# Nanobody substitutions against a Vibrio nereis ABM domain-containing protein

Target, an ABM domain-containing protein from Vibrio nereis: MVEMSSGLIKLKKGSEQAVANWKEVMSSRSDEVHDSMCAEEVHIESWFEIEVNGDTYLQWYMSADSIDKAVEIFHQSTKPIDKFHLEFLNEVAEEGVIVAKPIMNFIQ

Starting nanobody, numbered sequentially along the chain: QVQLQESGGGLVQAGGSLRLSCAASGSSEVPDLMGWYRQAPGKQRELLASISKGGITYYADSVKDRFTISRDNAKNTVYLQINSLKPEDTAVYYCNSRDYEEWVITDEYWGQGTQVTVSS

In silico complex, binder last:
């Protein structure tokens, strides 16, 4: 049984360098990212950048055994990569999140 | 506006026990995550234990056999039972609460701290 989640995080103006650093850190420490995903039972984690009406957002897509559990594990994690990721998101997020409602999920 | 009040600290002999309490007030909603941290002089603040709204617990390896975290959601209170205390446990103990929405923290609050002193 697999759940999915997607949503938008509006970026503060001037976040370009923080986003660039985050992309570099996550890519260079991909072994740690995969270990974190295993602990969260996340199977797919994708990040996108999208512009809407002059505002820039980060978009996530997650596929996991349980999205609620994955979120809970992430916020309780002491892994250095997860602390970095959480600090980054809190630094760049302007105000809250916009969460998509799951509608259909087709997995081969 | 959430306020956190710690209690239960004090002076105790090595091998003794204390029960720390942290009451959250100022909101009718139970925080998503509550935790206990400590900071000894000259050291960085370290996470000891945390407990989610649903009762899921985490313990740092250094304390997991001696410390127990619990929460009473009806009272908006979290507890830390700290047993078999050692002089190395001497520190200021802080309560923390966090609310989050998915991957982002929306609110975070800290208590003022309670001193725990363990004598040899």
């Amino acid at each position: 049984m697999v759940e999915m989640s997607s949503g938008l995080i509006k970026l503060k103006k001037g976040s370009e360098q923080a986003v660039a650093n985050w992309k570099e850190v996550m890519s260079s420490r991909s072994d740690e990212v995969h270990d974190s995903m295993c602990a969260e039972e996340v199977h797919i984690e994708s990040w996108f950048e999208i512009e809407v009406n002059g505002d820039t957002y980060l978009q996530w897509y997650m596929s996991a055994d349980s999205i609620d559990k994955a979120v809970e594990i992430f916020h309780q994690s002491t892994k250095p990569i997860d602390k970095f990721h959480l600090e980054f998101l809190n630094e760049v997020a302007e105000e809250g999140v916009i969460v998509a409602k799951p509608i259909m999920n087709f997995i081969q | 506006q959430v306020q956190l009040q710690e209690s239960g600290g004090g002076l105790v002999q090595a091998g003794g026990s204390l029960r720390l309490s942290c009451a959250a007030s100022g909101s009718s909603e139970v925080p998503d995550l509550m935790g206990w941290y400590r900071q000894a002089p000259g050291k960085q603040r370290e996470l000891l234990a945390s407990i989610s709204k649903g009762g899921i617990t985490y313990y740092a390896d250094s304390v997991k056999d001696r410390f127990t975290i619990s929460r009473d959601n009806a009272k908006n209170t979290v507890y830390l039972q700290i047993n078999s205390l050692k002089p190395e446990d001497t520190a200021v103990y802080y309560c923390n609460s966090r609310d989050y929405e998915e991957w982002v923290i929306t609110d975070e609050y800290w208590g003022q701290g309670t001193q725990v002193t363990v004598s040899s």

All structures and effects described here come from computational prediction, and no binding has been measured.

## 1. I51E

I51E is expected to leave affinity about the same, so the starting design remains the incumbent, the best design so far. Isoleucine and glutamate at this CDR2 position both make only marginal contact with target Q76, which probably explains why a new charge matters so little.

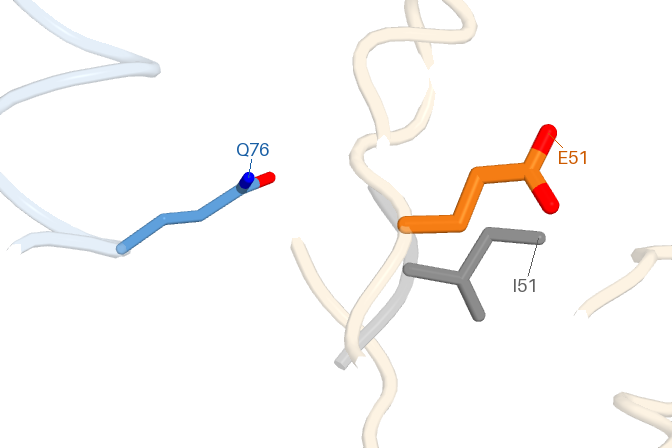
I51E beside target Q76, with the old side chain in gray, the new one in orange and the target in blue. The close-ups each come from a single predicted structure, whose polar contacts are dashed; some don't hold up in repeat predictions, and the text doesn't count them.

## 2. E102Q

No appreciable change in affinity is predicted for E102Q, and it is not kept. Like glutamate, glutamine at this CDR3 position lies against target W60 and V99 and makes a backbone hydrogen bond to target H75. Removing the charge does not appear to be enough to improve the fit.

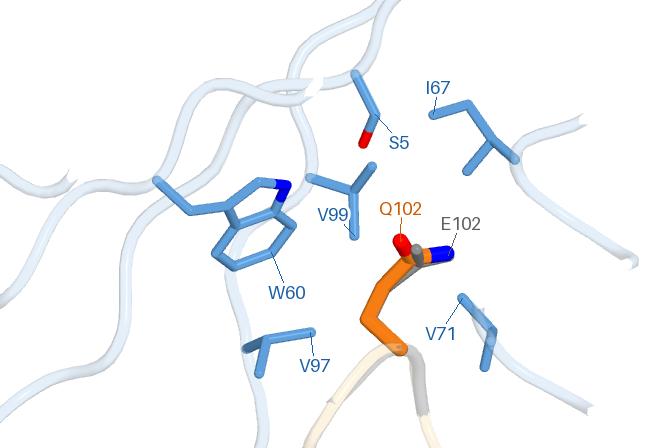
E102Q with target W60, V71, V97 and V99.

## 3. E101M+V104S

E101M+V104S is expected to reduce affinity, and the incumbent stands. Methionine keeps the contact that binder E101 makes with target V97. Binder V104 rests against target A93 and V97, whereas serine only grazes target H75, L89, N90 and V97. Lost nonpolar packing at 104 is a plausible cause, but the effects of these CDR3 substitutions cannot be separated.

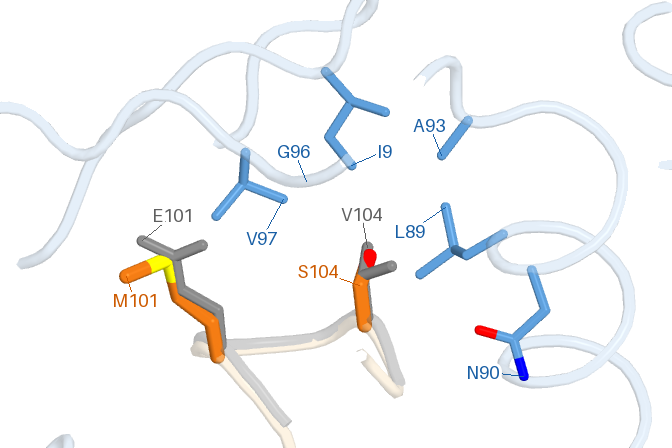
E101M+V104S with target L89, N90, A93 and V97.

## 4. Y100R

Predicted affinity falls with Y100R, which is discarded. Tyrosine and arginine at this CDR3 position both contact V71 and H75 on a target helix, so the contacts alone do not explain the loss. A flat aromatic ring may suit this surface better than a flexible, charged chain.

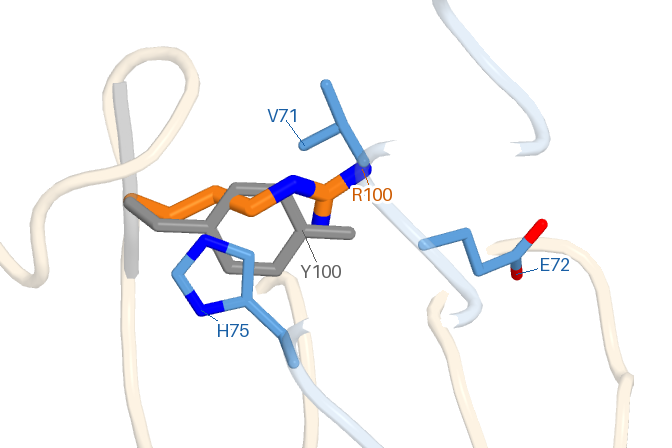
Y100R with target V71, E72 and H75.

## 5. W103T

W103T is also expected to reduce affinity and is set aside. Binder W103, in CDR3, sits among target W60, M62, A70, V71 and F74, a hydrophobic pocket formed by strand and helix residues. Threonine reaches only F74 and probably leaves much of that space unfilled.

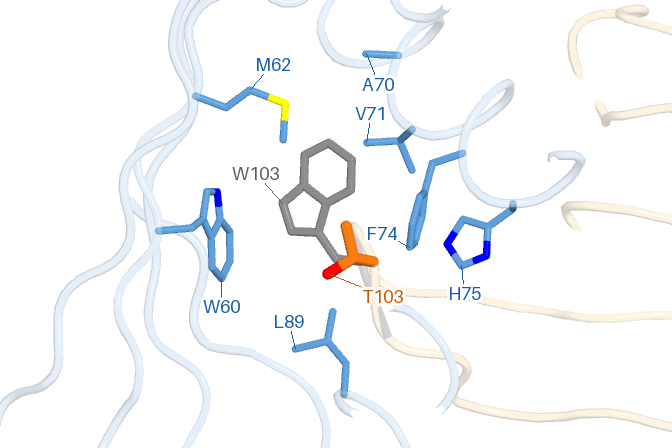
W103T with target W60, M62, A70, V71 and F74.

## 6. E102S

With E102S, expected affinity is essentially unchanged, as is the incumbent. Serine loses the contact with target V99 but keeps the one with target W60 and the backbone hydrogen bond to target H75. The glutamate side chain therefore seems to offer little net benefit.

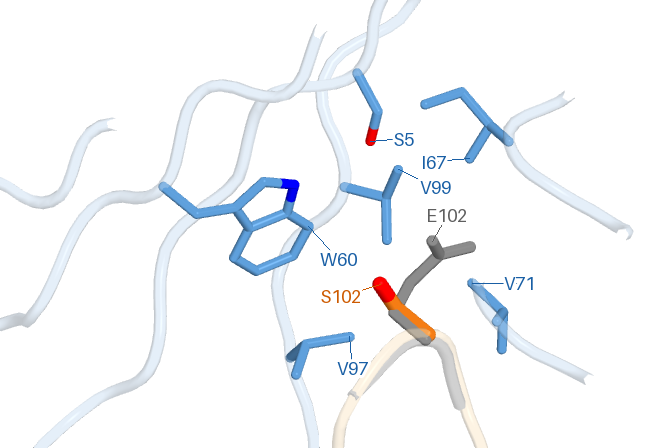
E102S with target W60, V71, V97 and V99.

## 7. G54S

G54S is expected to enhance affinity and gives a new incumbent. Glycine at this CDR2 position has no stable contact with the target, while serine forms a hydrogen bond to target E72. A hydroxyl is a good donor for a carboxylate, and the new bond likely outweighs the accompanying loss of packing between binder I56 and target E72.

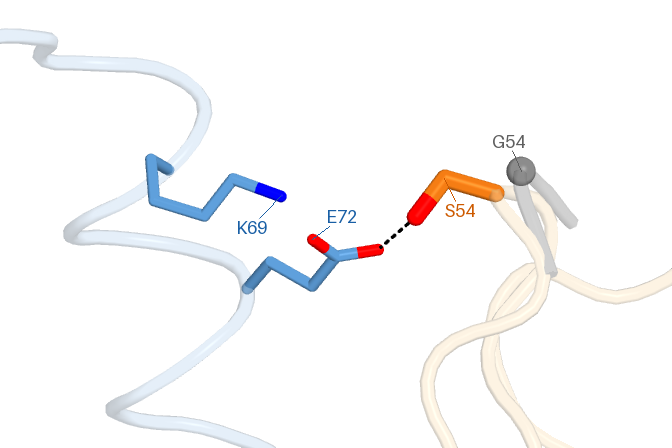
G54S with target K69 and E72.

## 8. W103F

A reduction in affinity is predicted for W103F, so tryptophan stays. Phenylalanine keeps target W60, M62 and F74, but exchanges target A70 and V71 for W47 and L89. The smaller ring still occupies the pocket and may simply fill it less well than the indole.

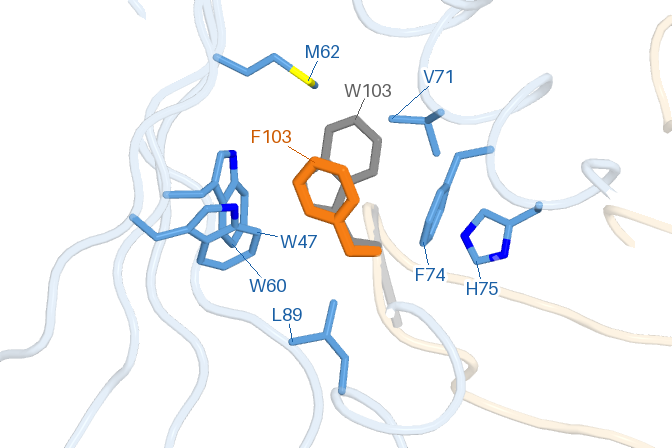
W103F with target W47, W60, M62, V71, F74 and L89.

## 9. I56V

I56V is expected to have little effect on affinity and is not adopted. Valine preserves this CDR2 position's backbone hydrogen bond to target Q76 and restores packing against target E72. The main chain may matter more here than the exact size of the side chain.

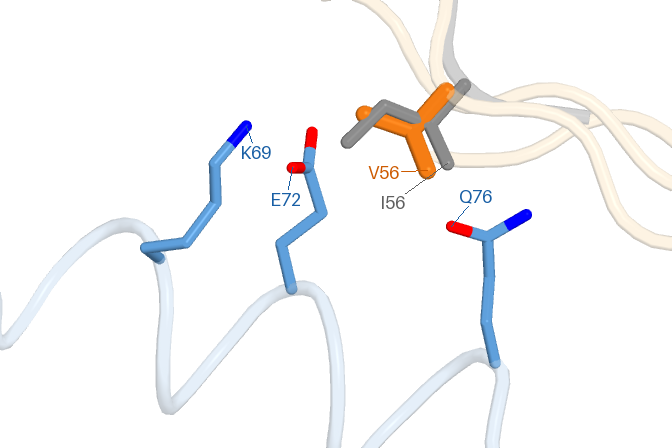
I56V with target K69, E72 and Q76.

## 10. W103F+V104I

W103F+V104I leaves predicted affinity level with that of the incumbent, which is retained. Phenylalanine makes the same pocket contacts as in trial 8 and adds a backbone hydrogen bond to target N90. At 104, valine contacts target I9, A93 and V97, while isoleucine contacts target L89, N90 and V97. Since W103F alone is unfavorable in the same background, V104I appears to compensate, perhaps by seating the loop against the helix that carries N90.

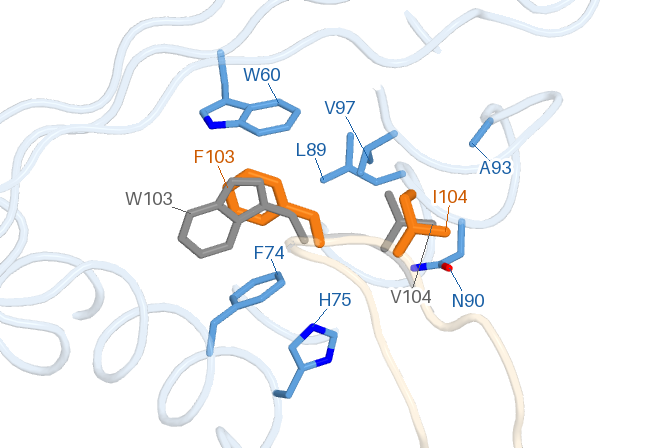
W103F+V104I with target W60, F74, L89, N90, A93 and V97.

## 11. S52T+V104I

S52T+V104I is expected to enhance affinity, and both substitutions join G54S in the incumbent. In CDR2, threonine keeps serine's hydrogen bond and packing with target E72 and also reaches target Q76. Binder I104 again trades target I9 and A93 for L89 and N90 while retaining V97.

Nearby, binder S54 gains a backbone hydrogen bond to target E72, and binder Y58 gains contact with target Q76. Each substitution adds a little nonpolar bulk, which may tighten the fit. Trial 10 hints at a role for I104, but neither substitution is tested alone in this background.

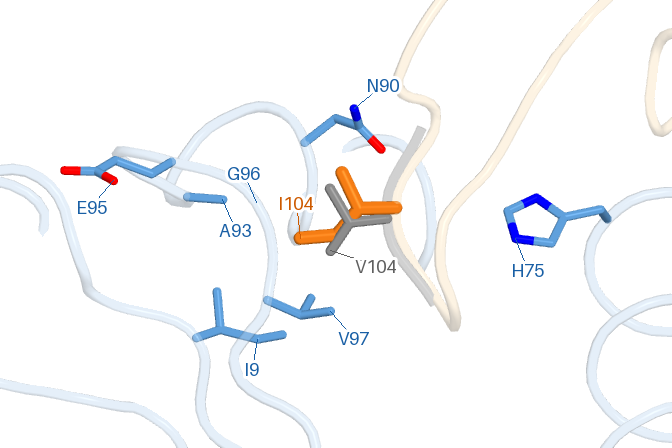
V104I with target I9, N90, A93 and V97.

## 12. Y100E

Y100E lowers expected affinity and is dropped. Glutamate keeps the contact with target H75 but loses target V71, although binder I104 gains target G96. Charges of either sign are now unfavorable at 100, which suggests that the benefit lies in tyrosine's uncharged ring.

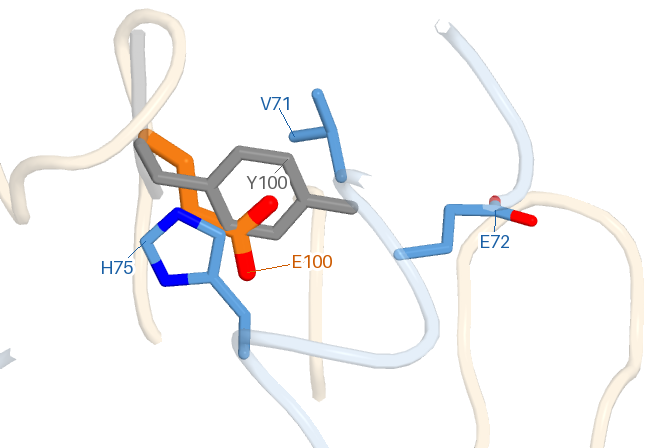
Y100E with target V71, E72 and H75.

## 13. E102M

Affinity is expected to rise with E102M, which is carried forward. Glutamate lies against target W60, V97 and V99, whereas methionine keeps W60 and turns toward target I67 and V71. The backbone hydrogen bond to target H75 persists. Binder W103 also adjusts, losing target V71 while gaining contacts with target W47 and L89 and a backbone hydrogen bond to target N90.

Neither glutamine nor serine gives a gain at 102, albeit in an earlier background. The likely advantage is thus a long, flexible, nonpolar side chain in hydrophobic surroundings, beyond the mere removal of charge.

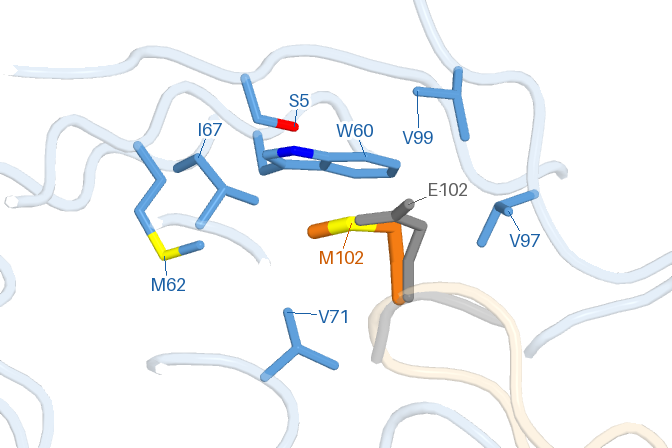
E102M with target W60, I67, V71, V97 and V99.

## 14. Y100R

Applied to the updated incumbent, Y100R is again expected to reduce affinity, and tyrosine is kept. Arginine still contacts target V71 and H75, but its neighbors shift. Binder M102 loses target I67 and gains V97 and V99. Binder W103 regains target V71 but loses target W47 and its backbone hydrogen bond to target N90. The repeated result supports a preference for the ring, though these shifts need not be the cause.

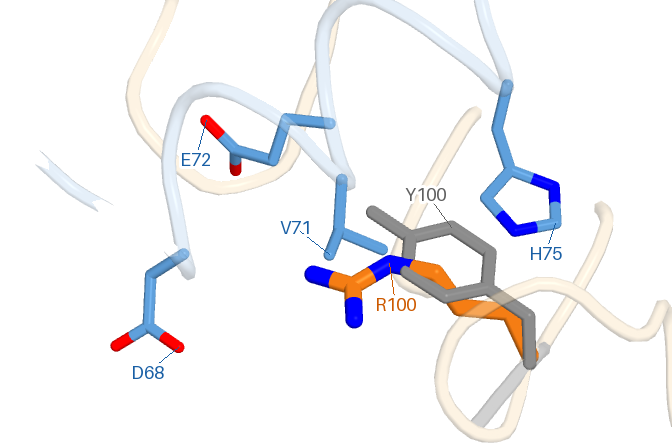
Y100R with target D68, V71, E72 and H75.

## 15. Y58W

Y58W makes no clear difference to predicted affinity and is not retained. Both aromatic side chains at this CDR2 position lie against target Q76 and T78. The larger ring finds no new partner, which may be why it adds nothing.

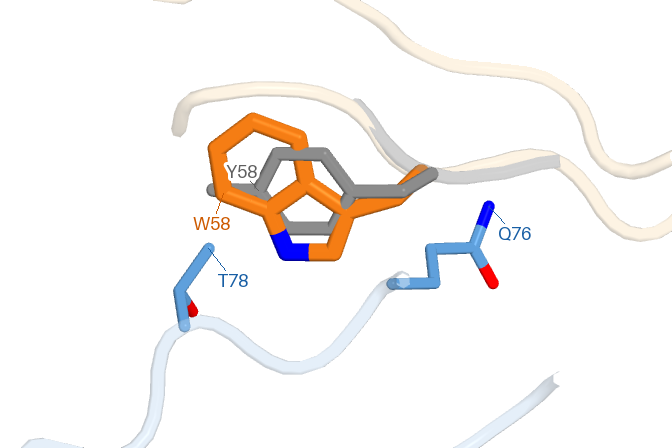
Y58W with target Q76 and T78.

## 16. I51L

Affinity is expected to hold steady with I51L, leaving the incumbent in place. Leucine, like isoleucine and the earlier glutamate, only brushes target Q76. Position 51 appears to lie outside the working interface.

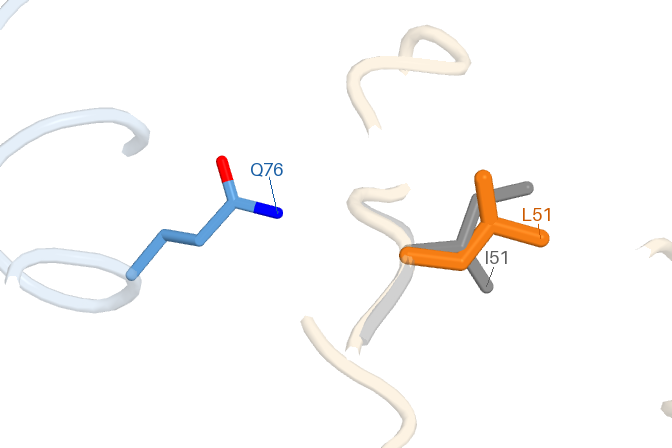
I51L beside target Q76.

## 17. T52K

T52K is expected to reduce affinity sharply and is rejected. Lysine still contacts target E72 but loses threonine's contact with target Q76. Binder S54 loses its hydrogen bonds to target E72, and binder S50 loses its backbone hydrogen bond to target Q76. New contacts from binder L47 to target T78 and from binder M102 to target V97 do not compensate.

A positive charge beside a glutamate might seem attractive. However, the long side chain probably crowds a site that accommodates serine or threonine, disrupting the surrounding hydrogen bonds.

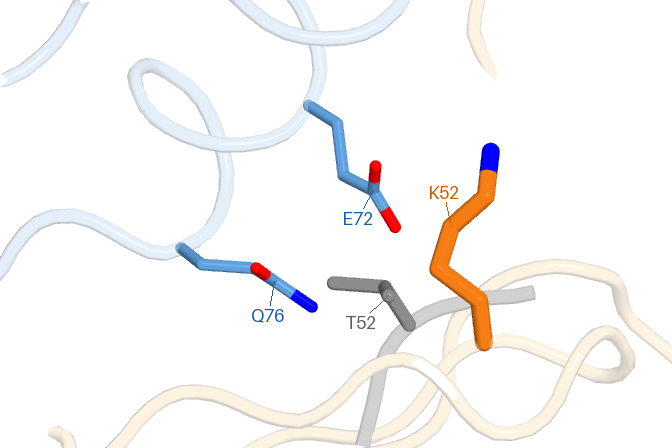
T52K with target E72 and Q76.

## 18. I105T

For I105T, expected affinity is about equal to the incumbent's, and isoleucine stays. Threonine gives up this CDR3 position's packing against target L86 and N90, but keeps the backbone hydrogen bond to N90 and adds a further hydrogen bond to it.

Elsewhere, binder M102 moves from target I67 and V71 toward V97 and V99, binder W103 loses target W47, and binder Y100 gains target E72. The polar gain may roughly balance the lost packing.

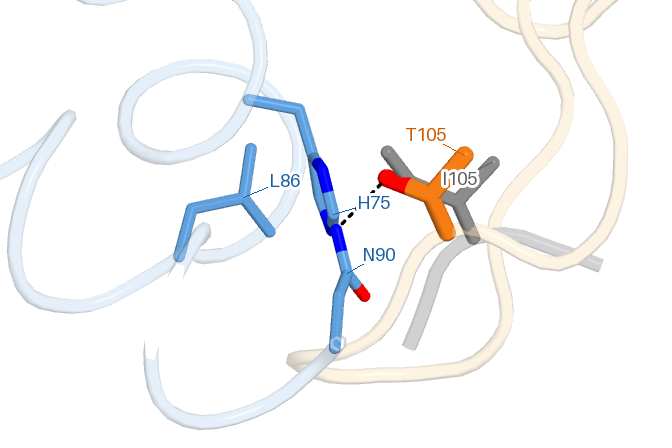
I105T with target H75, L86 and N90.

## 19. I105Q

I105Q is likewise predicted to be neutral for affinity and is not kept. Glutamine retains only the backbone hydrogen bond to target N90. Binder R98 gains a hydrogen bond to the backbone of target H75, binder W103 trades target W47 for A70 and V71, and binder M102 loses target I67 and V71. All residues tried at 105 share the backbone bond, which may matter more than the side chain.

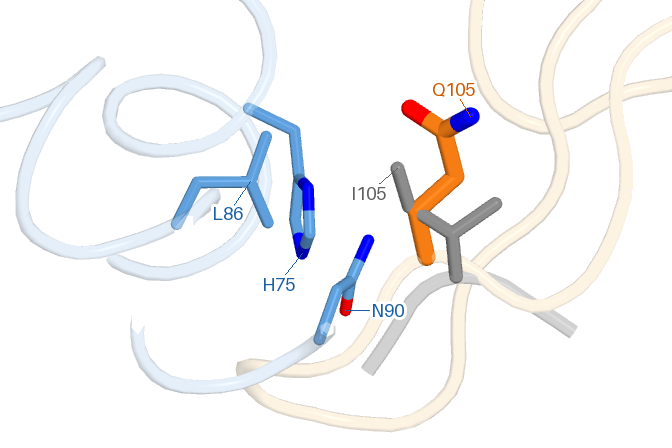
I105Q with target H75, L86 and N90.

## Final design and target preferences

The best design is the incumbent from trial 13, S52T+G54S+E102M+V104I. Its interface is predicted with confidence, and its affinity is expected to be much higher than that of the starting nanobody.

Final sequence: QVQLQESGGGLVQAGGSLRLSCAASGSSEVPDLMGWYRQAPGKQRELLASITKSGITYYADSVKDRFTISRDNAKNTVYLQINSLKPEDTAVYYCNSRDYEMWIITDEYWGQGTQVTVSS

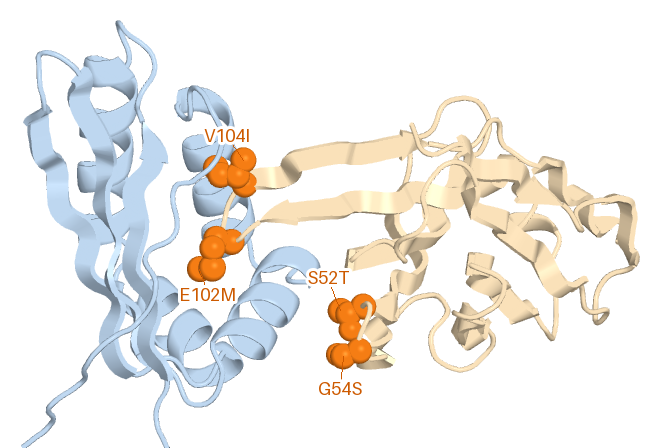
The final complex, with the target in pale blue, the binder in pale orange and the side chains that differ from the start as orange spheres.

In CDR3, the predictions favor large aromatic and nonpolar side chains. Binder W103 fills the pocket lined by target W47, W60, M62, F74 and L89, and binder Y100 covers target V71 and H75. Methionine suits position 102, beside target W60, I67 and V71. Isoleucine appears to suit 104, beside target L89, N90 and V97, although that evidence comes from paired substitutions. Backbone hydrogen bonds to target H75 and N90 accompany this packing.

In CDR2, the predictions favor small hydroxyl-bearing residues at 52 and 54, where they and binder S50 engage target E72 and Q76. Binder positions 51, 56, 58 and 105 tolerate the alternatives tried without a predicted gain. The changes to avoid are a charge at 100, a smaller side chain at 103 on its own, the E101M+V104S pair and, above all, lysine at 52.